User: The target is a putative ArsR family transcriptional regulator from Gammaproteobacteria, possibly just one domain of it.

Target sequence: MTDCQVKKCQAPTISVEDEKQEQELASLAKAISHPARIRILKVLLELELKGGCLNGVLVGQLGLAQSTVSEHLRILREAGLVRSEPQPPKVCYRIEMPAMKRIQHLLDSLF

Starting design, a 90-residue minibinder: GVDAAIASARRRWERRLRRFRSRLSPAEIRELDSSFRSQIDSLERRAGRREREARRRGASREELERLESVADVEAILIMFEGALALLAAA

How does the design sit?

Expert: Every structure and outcome here is computed, and no binder has been made or tested. The binder's third helix lays Val70, Val73, Ile76, Leu77 and Phe80 along a mostly nonpolar target surface that includes Leu45, Leu49, Met100, Ile103 and Leu107. From its first helix, Arg12 and Arg16 form salt bridges with target Asp108, while Arg19 and Phe20 meet target Phe111.

User: Binder Ile76 rests on target Met100, Lys101, Ile103 and Gln104. What does I76Q do?

Expert: The mutant scores below the starting design. Gln76 hydrogen-bonds to the backbone of target Lys101 but loses Ile103, and binder Phe80 leaves target Leu107. The new polar bonding probably cannot repay the lost nonpolar packing.

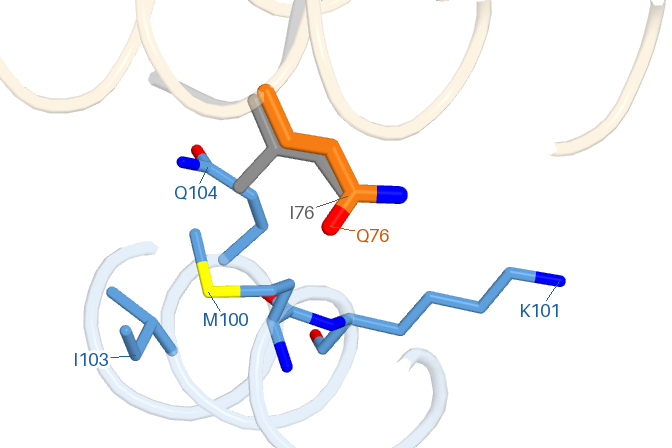
I76Q beside target Met100, Lys101, Ile103 and Gln104, with the old side chain gray, the new one orange and target residues blue. Only one of the repeated predictions is pictured each time, with dashes for its possible hydrogen bonds; only those that persist from model to model count as bonds in the text.

User: Binder Met79 only grazes target Gln104 and Leu107. What about M79Q?

Expert: The calculation strongly disfavors it and finds no reliable binding arrangement. The position may need nonpolar character, though such faint contacts do not explain so large a drop.

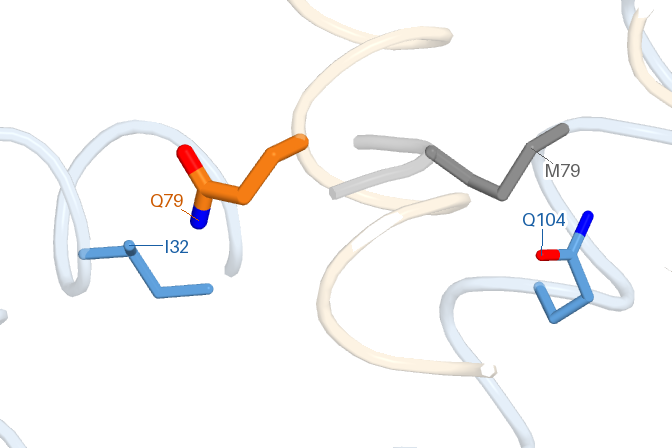
M79Q overlaid on the earlier design's pose, near target Ile32 and Gln104.

User: Binder Phe80 sits against target Ala29, Ile32, Ile103 and Leu107. How does F80Y fare?

Expert: Far below the starting design, with no dependable placement on the target. Tyrosine's hydroxyl would plausibly crowd this greasy pocket and lack a hydrogen-bond partner.

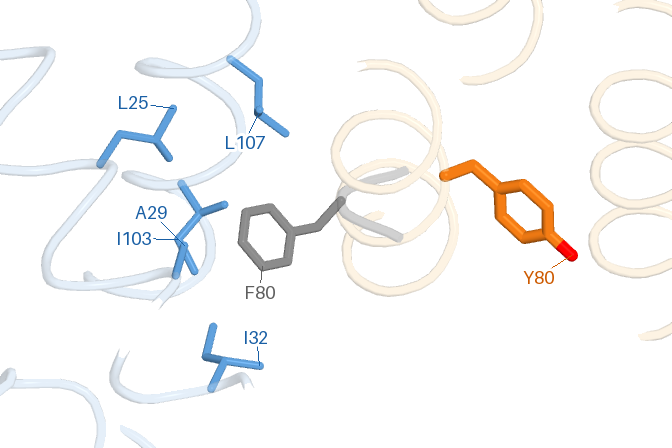
F80Y overlaid on the earlier design's pose, among target Leu25, Ala29, Ile32, Ile103 and Leu107.

User: And F80L, in that same pocket?

Expert: This mutant scores above the starting design and becomes the current lead. Leu80 keeps target Ile103 and Leu107, while binder Arg66 loses its hydrogen bond to the backbone of target Glu48. Leucine may settle into the pocket more easily than a rigid ring.

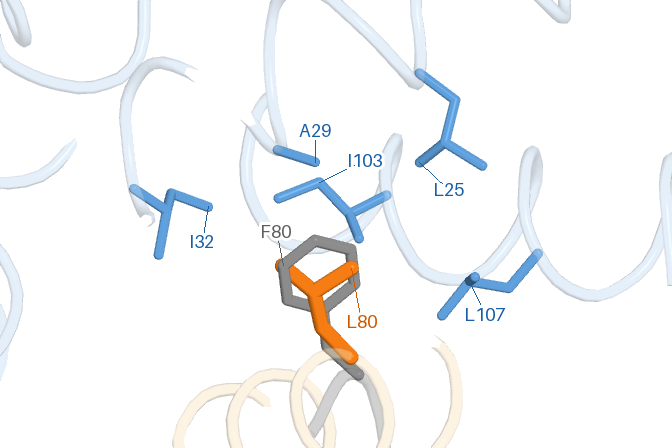
F80L among target Leu25, Ala29, Ile32, Ile103 and Leu107.

User: Binder Val73 touches target Leu45, Met97 and Met100. What happens with V73A?

Expert: The calculation favors it, so V73A joins F80L in the current lead. Ala73 still meets target Met97 and Met100. A smaller side chain may let the helix lie closer, and alanine also suits helices better than valine.

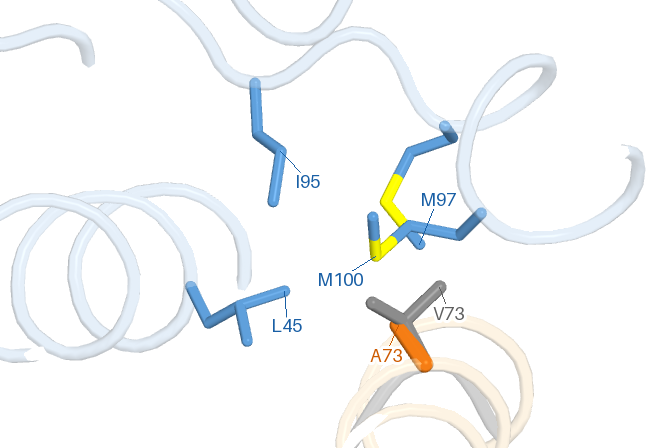
V73A near target Leu45, Ile95, Met97 and Met100.

User: What about I76V+M79L? Binder Ile76 contacts target Met100, Lys101, Ile103 and Gln104, and Met79 brushes the last of these and Leu107.

Expert: The pair scores above the current lead, and both mutations are carried forward. Val76 keeps those contacts except Lys101, and Leu79 remains peripheral. Binder Asp72 loses its salt bridge to target Lys101, but binder Arg15 gains one to target Asp108. Binder Arg16 and Arg66 also reach target Leu107 and Leu49, respectively. The helices may seat better, though neither mutation can be credited alone.

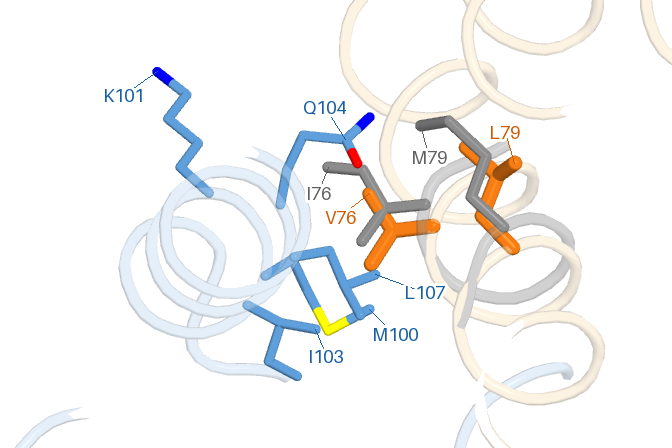
I76V+M79L beside target Met100, Lys101, Ile103, Gln104 and Leu107.

User: Binder Glu74 leans on target Leu45. How does E74V compare?

Expert: It falls below the current lead. Val74 hardly reaches Leu45, and binder Ala73, which touches that leucine in the current lead, loses it too. Glutamate's longer carbon stem seems to supply packing that valine cannot.

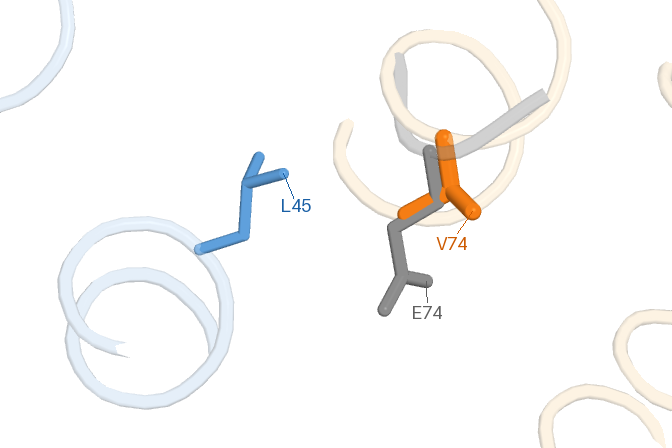
E74V beside target Leu45.

User: Binder Leu79 skims target Gln104 and Leu107. What does L79V give?

Expert: A mutant that scores far below the current lead. Val79 only brushes target Leu107, binder Leu80 loses the contact it now has with target Ala29, and binder Ala83 leaves target Phe111. Branching near the backbone may unsettle the helix, an effect beyond this residue's own slight contacts.

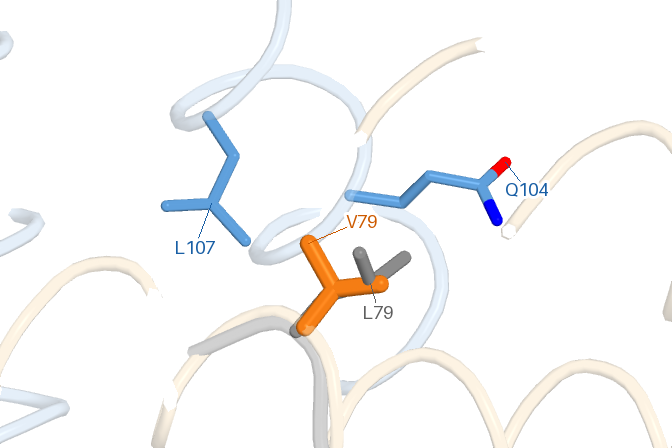
L79V near target Gln104 and Leu107.

User: Binder Arg16 pairs with target Asp108 and touches Leu107 and Phe111. What about R16Y?

Expert: It scores level with the current lead, which stays. Tyr16 keeps target Phe111 and trades the salt bridge for a hydrogen bond to Gln104. Binder Arg12 and Arg15 may be enough for target Asp108.

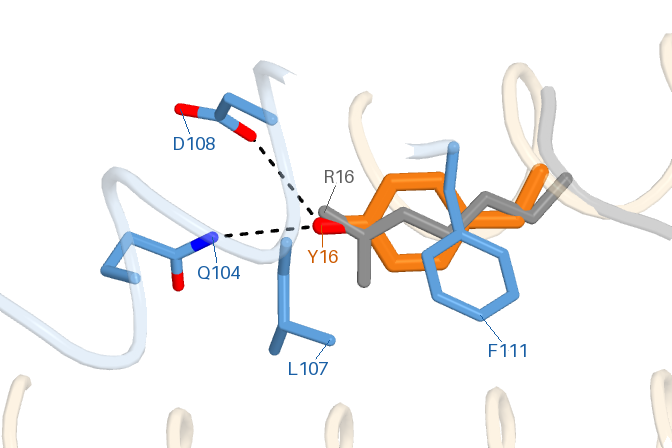
R16Y near target Gln104, Leu107, Asp108 and Phe111.

User: And R16Y+D72Q, replacing that arginine along with binder Asp72, which now has no stable target contact?

Expert: The calculation has no real preference, so neither is kept. Tyr16 touches only target Phe111, Gln72 finds no lasting partner, and binder Leu80 loses target Ala29. The charge at 72 appears dispensable here.

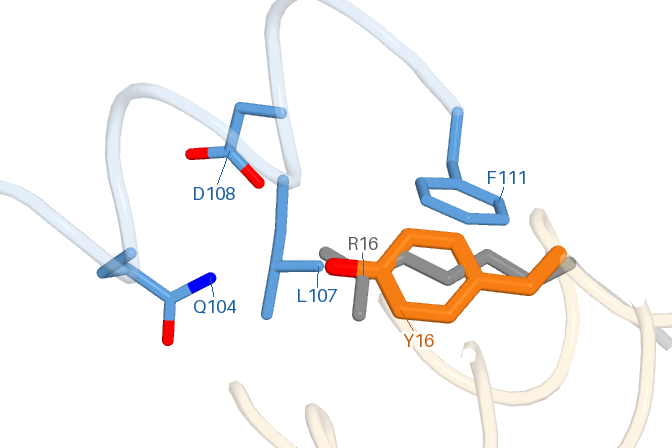
R16Y, from the pair with D72Q, near target Gln104, Leu107, Asp108 and Phe111.

User: Binder Ser8 also lacks a stable target contact. What does S8G+R16Y do?

Expert: It roughly ties the current lead and is not adopted. Gly8 stays out of the interface, and Tyr16 rests on target Phe111, again suggesting that the Arg16 salt bridge is replaceable.

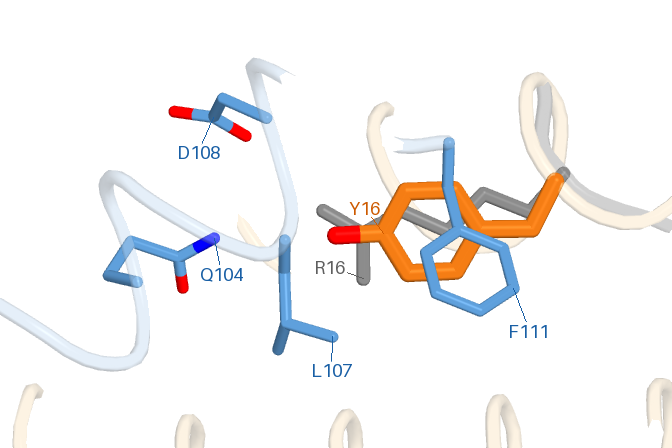
R16Y, from the pair with S8G, near target Gln104, Leu107, Asp108 and Phe111.

User: Binder Ala83 touches target Phe111. How about A83V?

Expert: It is neither favored nor disfavored, so alanine stays. Val83 adds target Leu107, but binder Arg16 loses target Phe111 and binder Arg66 loses target Leu49. Gains and losses may cancel.

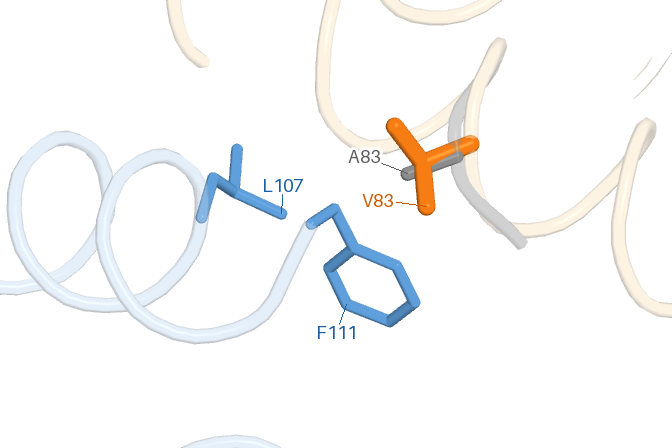
A83V beside target Leu107 and Phe111.

User: In the second helix, binder Arg50 lies against target Leu49. What comes of R50K?

Expert: The mutant scores about the same, leaving the current lead in place. Lys50 keeps Leu49 and adds a salt bridge to target Glu46, perhaps too exposed to water to count for much.

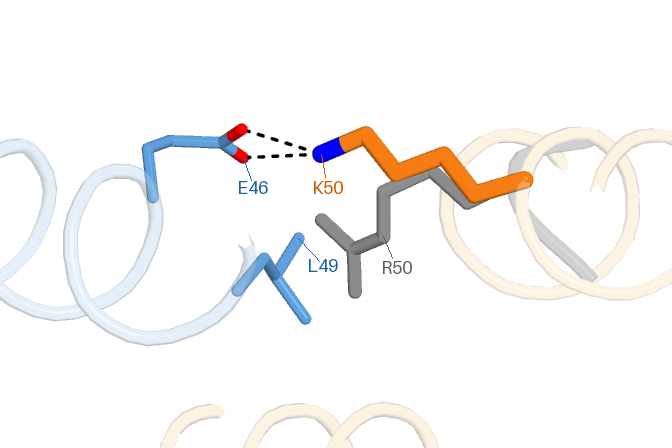
R50K near target Glu46 and Leu49.

User: Binder Val70 nestles against target Leu45, Glu48 and Leu49. What about V70F?

Expert: It is heavily disfavored by the calculation. Phe70 keeps those neighbors and adds target Met97, yet binder Arg66, Leu80 and Ala83 lose target Leu49, Ala29 and Phe111, respectively. The ring probably props the helix away from the surface.

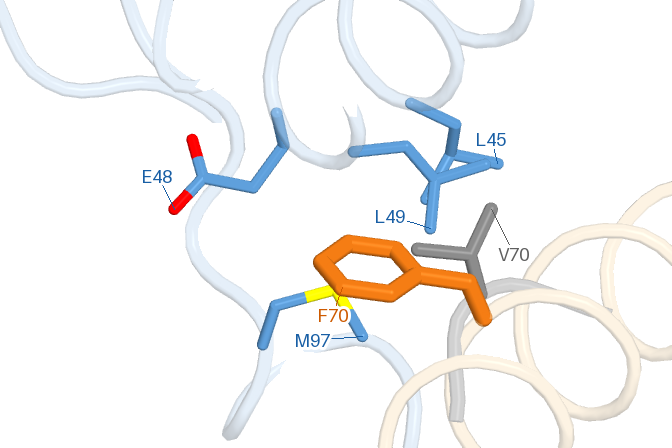
V70F among target Leu45, Glu48, Leu49 and Met97.

User: Back at binder Glu74, on target Leu45, what does E74A do?

Expert: It scores below the current lead. Ala74 scarcely meets Leu45, and binder Arg19 loses its packing against target Phe111. As with valine, short reach is a likely cause, although the lost charge could also matter.

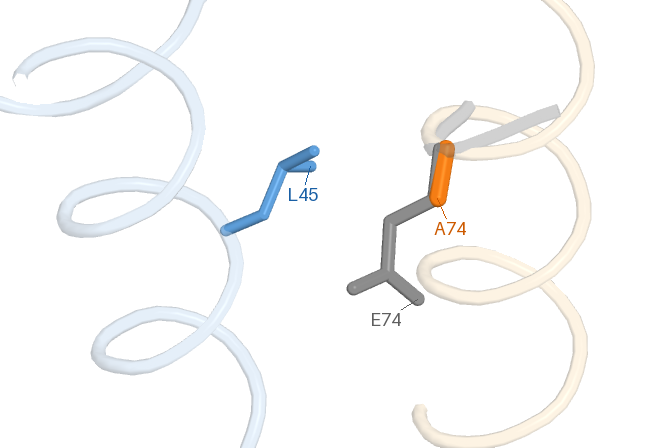
E74A beside target Leu45.

User: Binder Phe20 contacts target Phe111. And F20Y?

Expert: The calculation rates the two about equally, and phenylalanine stays. Tyr20 makes the same contact, so there is presumably room for a hydroxyl here.

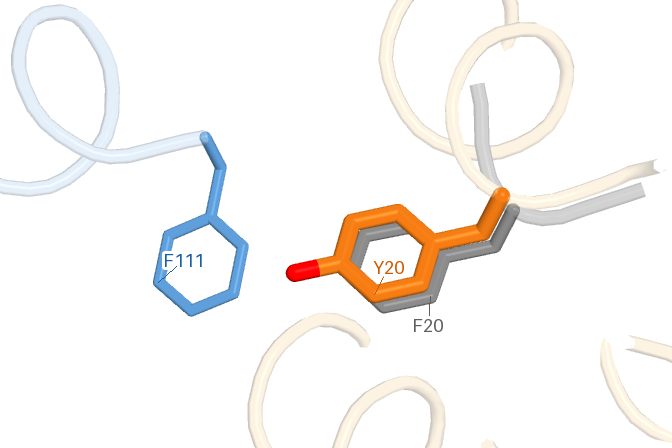
F20Y beside target Phe111.

User: Binder Leu77 rests on target Ile32 and Met100. How does L77F fare?

Expert: The calculation disfavors it. Phe77 additionally reaches target Leu41, Leu45 and Ile95, but binder Ala73 loses target Leu45 and binder Val76 loses target Met100. The added bulk seems to come at its neighbors' expense.

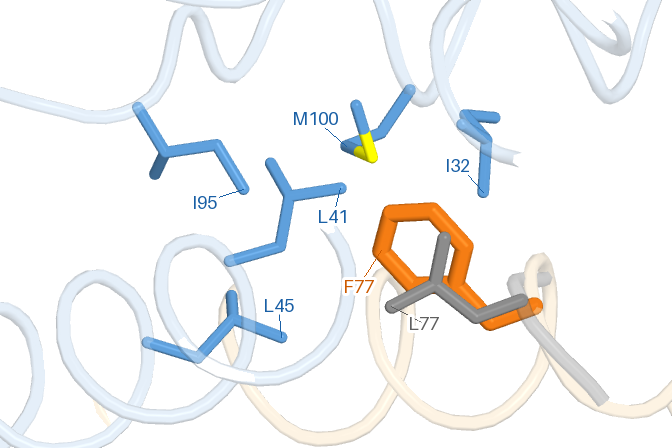
L77F among target Ile32, Leu41, Leu45, Ile95 and Met100.

User: Binder Leu80 now touches target Ala29 and Leu107. What does L80V do?

Expert: This mutant lands below the current lead. Val80 loses both and meets only target Ile32. Valine is probably too short to span the pocket that leucine fits.

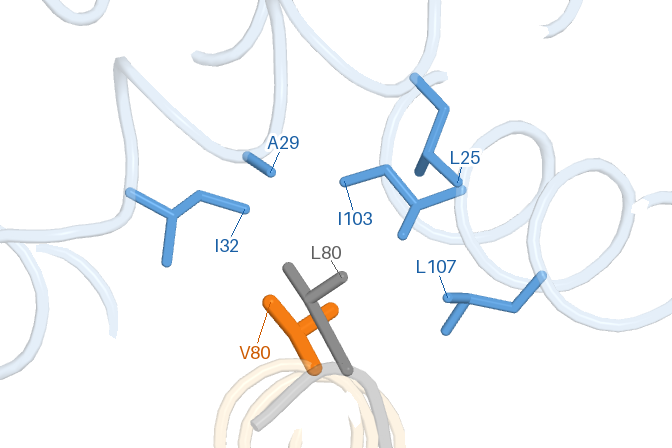
L80V among target Leu25, Ala29, Ile32, Ile103 and Leu107.

User: Which design comes out best?

Expert: The one carrying V73A+I76V+M79L+F80L. It scores far above the starting design, and its predicted interface is confident.

Its sequence: GVDAAIASARRRWERRLRRFRSRLSPAEIRELDSSFRSQIDSLERRAGRREREARRRGASREELERLESVADAEAVLILLEGALALLAAA

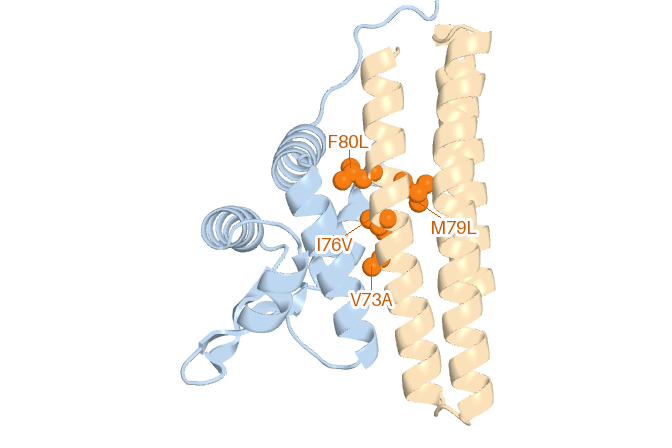
The whole final complex, with the target pale blue, the binder pale orange and side chains that differ from the start as orange spheres.

User: What does this target want from a binder?

Expert: The predictions favor a helix bearing small to medium nonpolar side chains. On the binder, that means valine at 70 against target Leu45 and Leu49, alanine at 73 against target Met97 and Met100, valine at 76 against target Met100 and Ile103, leucine at 77 against target Ile32, and leucine at 80 between target Ala29 and Leu107. Binder position 74 does best with glutamate reaching target Leu45, and 79 with leucine or methionine despite little direct contact.

At the rim, binder arginines pair with target Asp108, while binder Phe20, Ala83 and Leu87 surround target Phe111. Binder positions 16, 20, 50 and 83 tolerate the replacements tried.

The predictions argue against aromatic rings at binder positions 70, 77 and 80, glutamine at 76 or 79, valine at 79 or 80, and short side chains at 74. Additional contacts do not by themselves improve predicted binding, and the fit of the whole helix appears to matter more.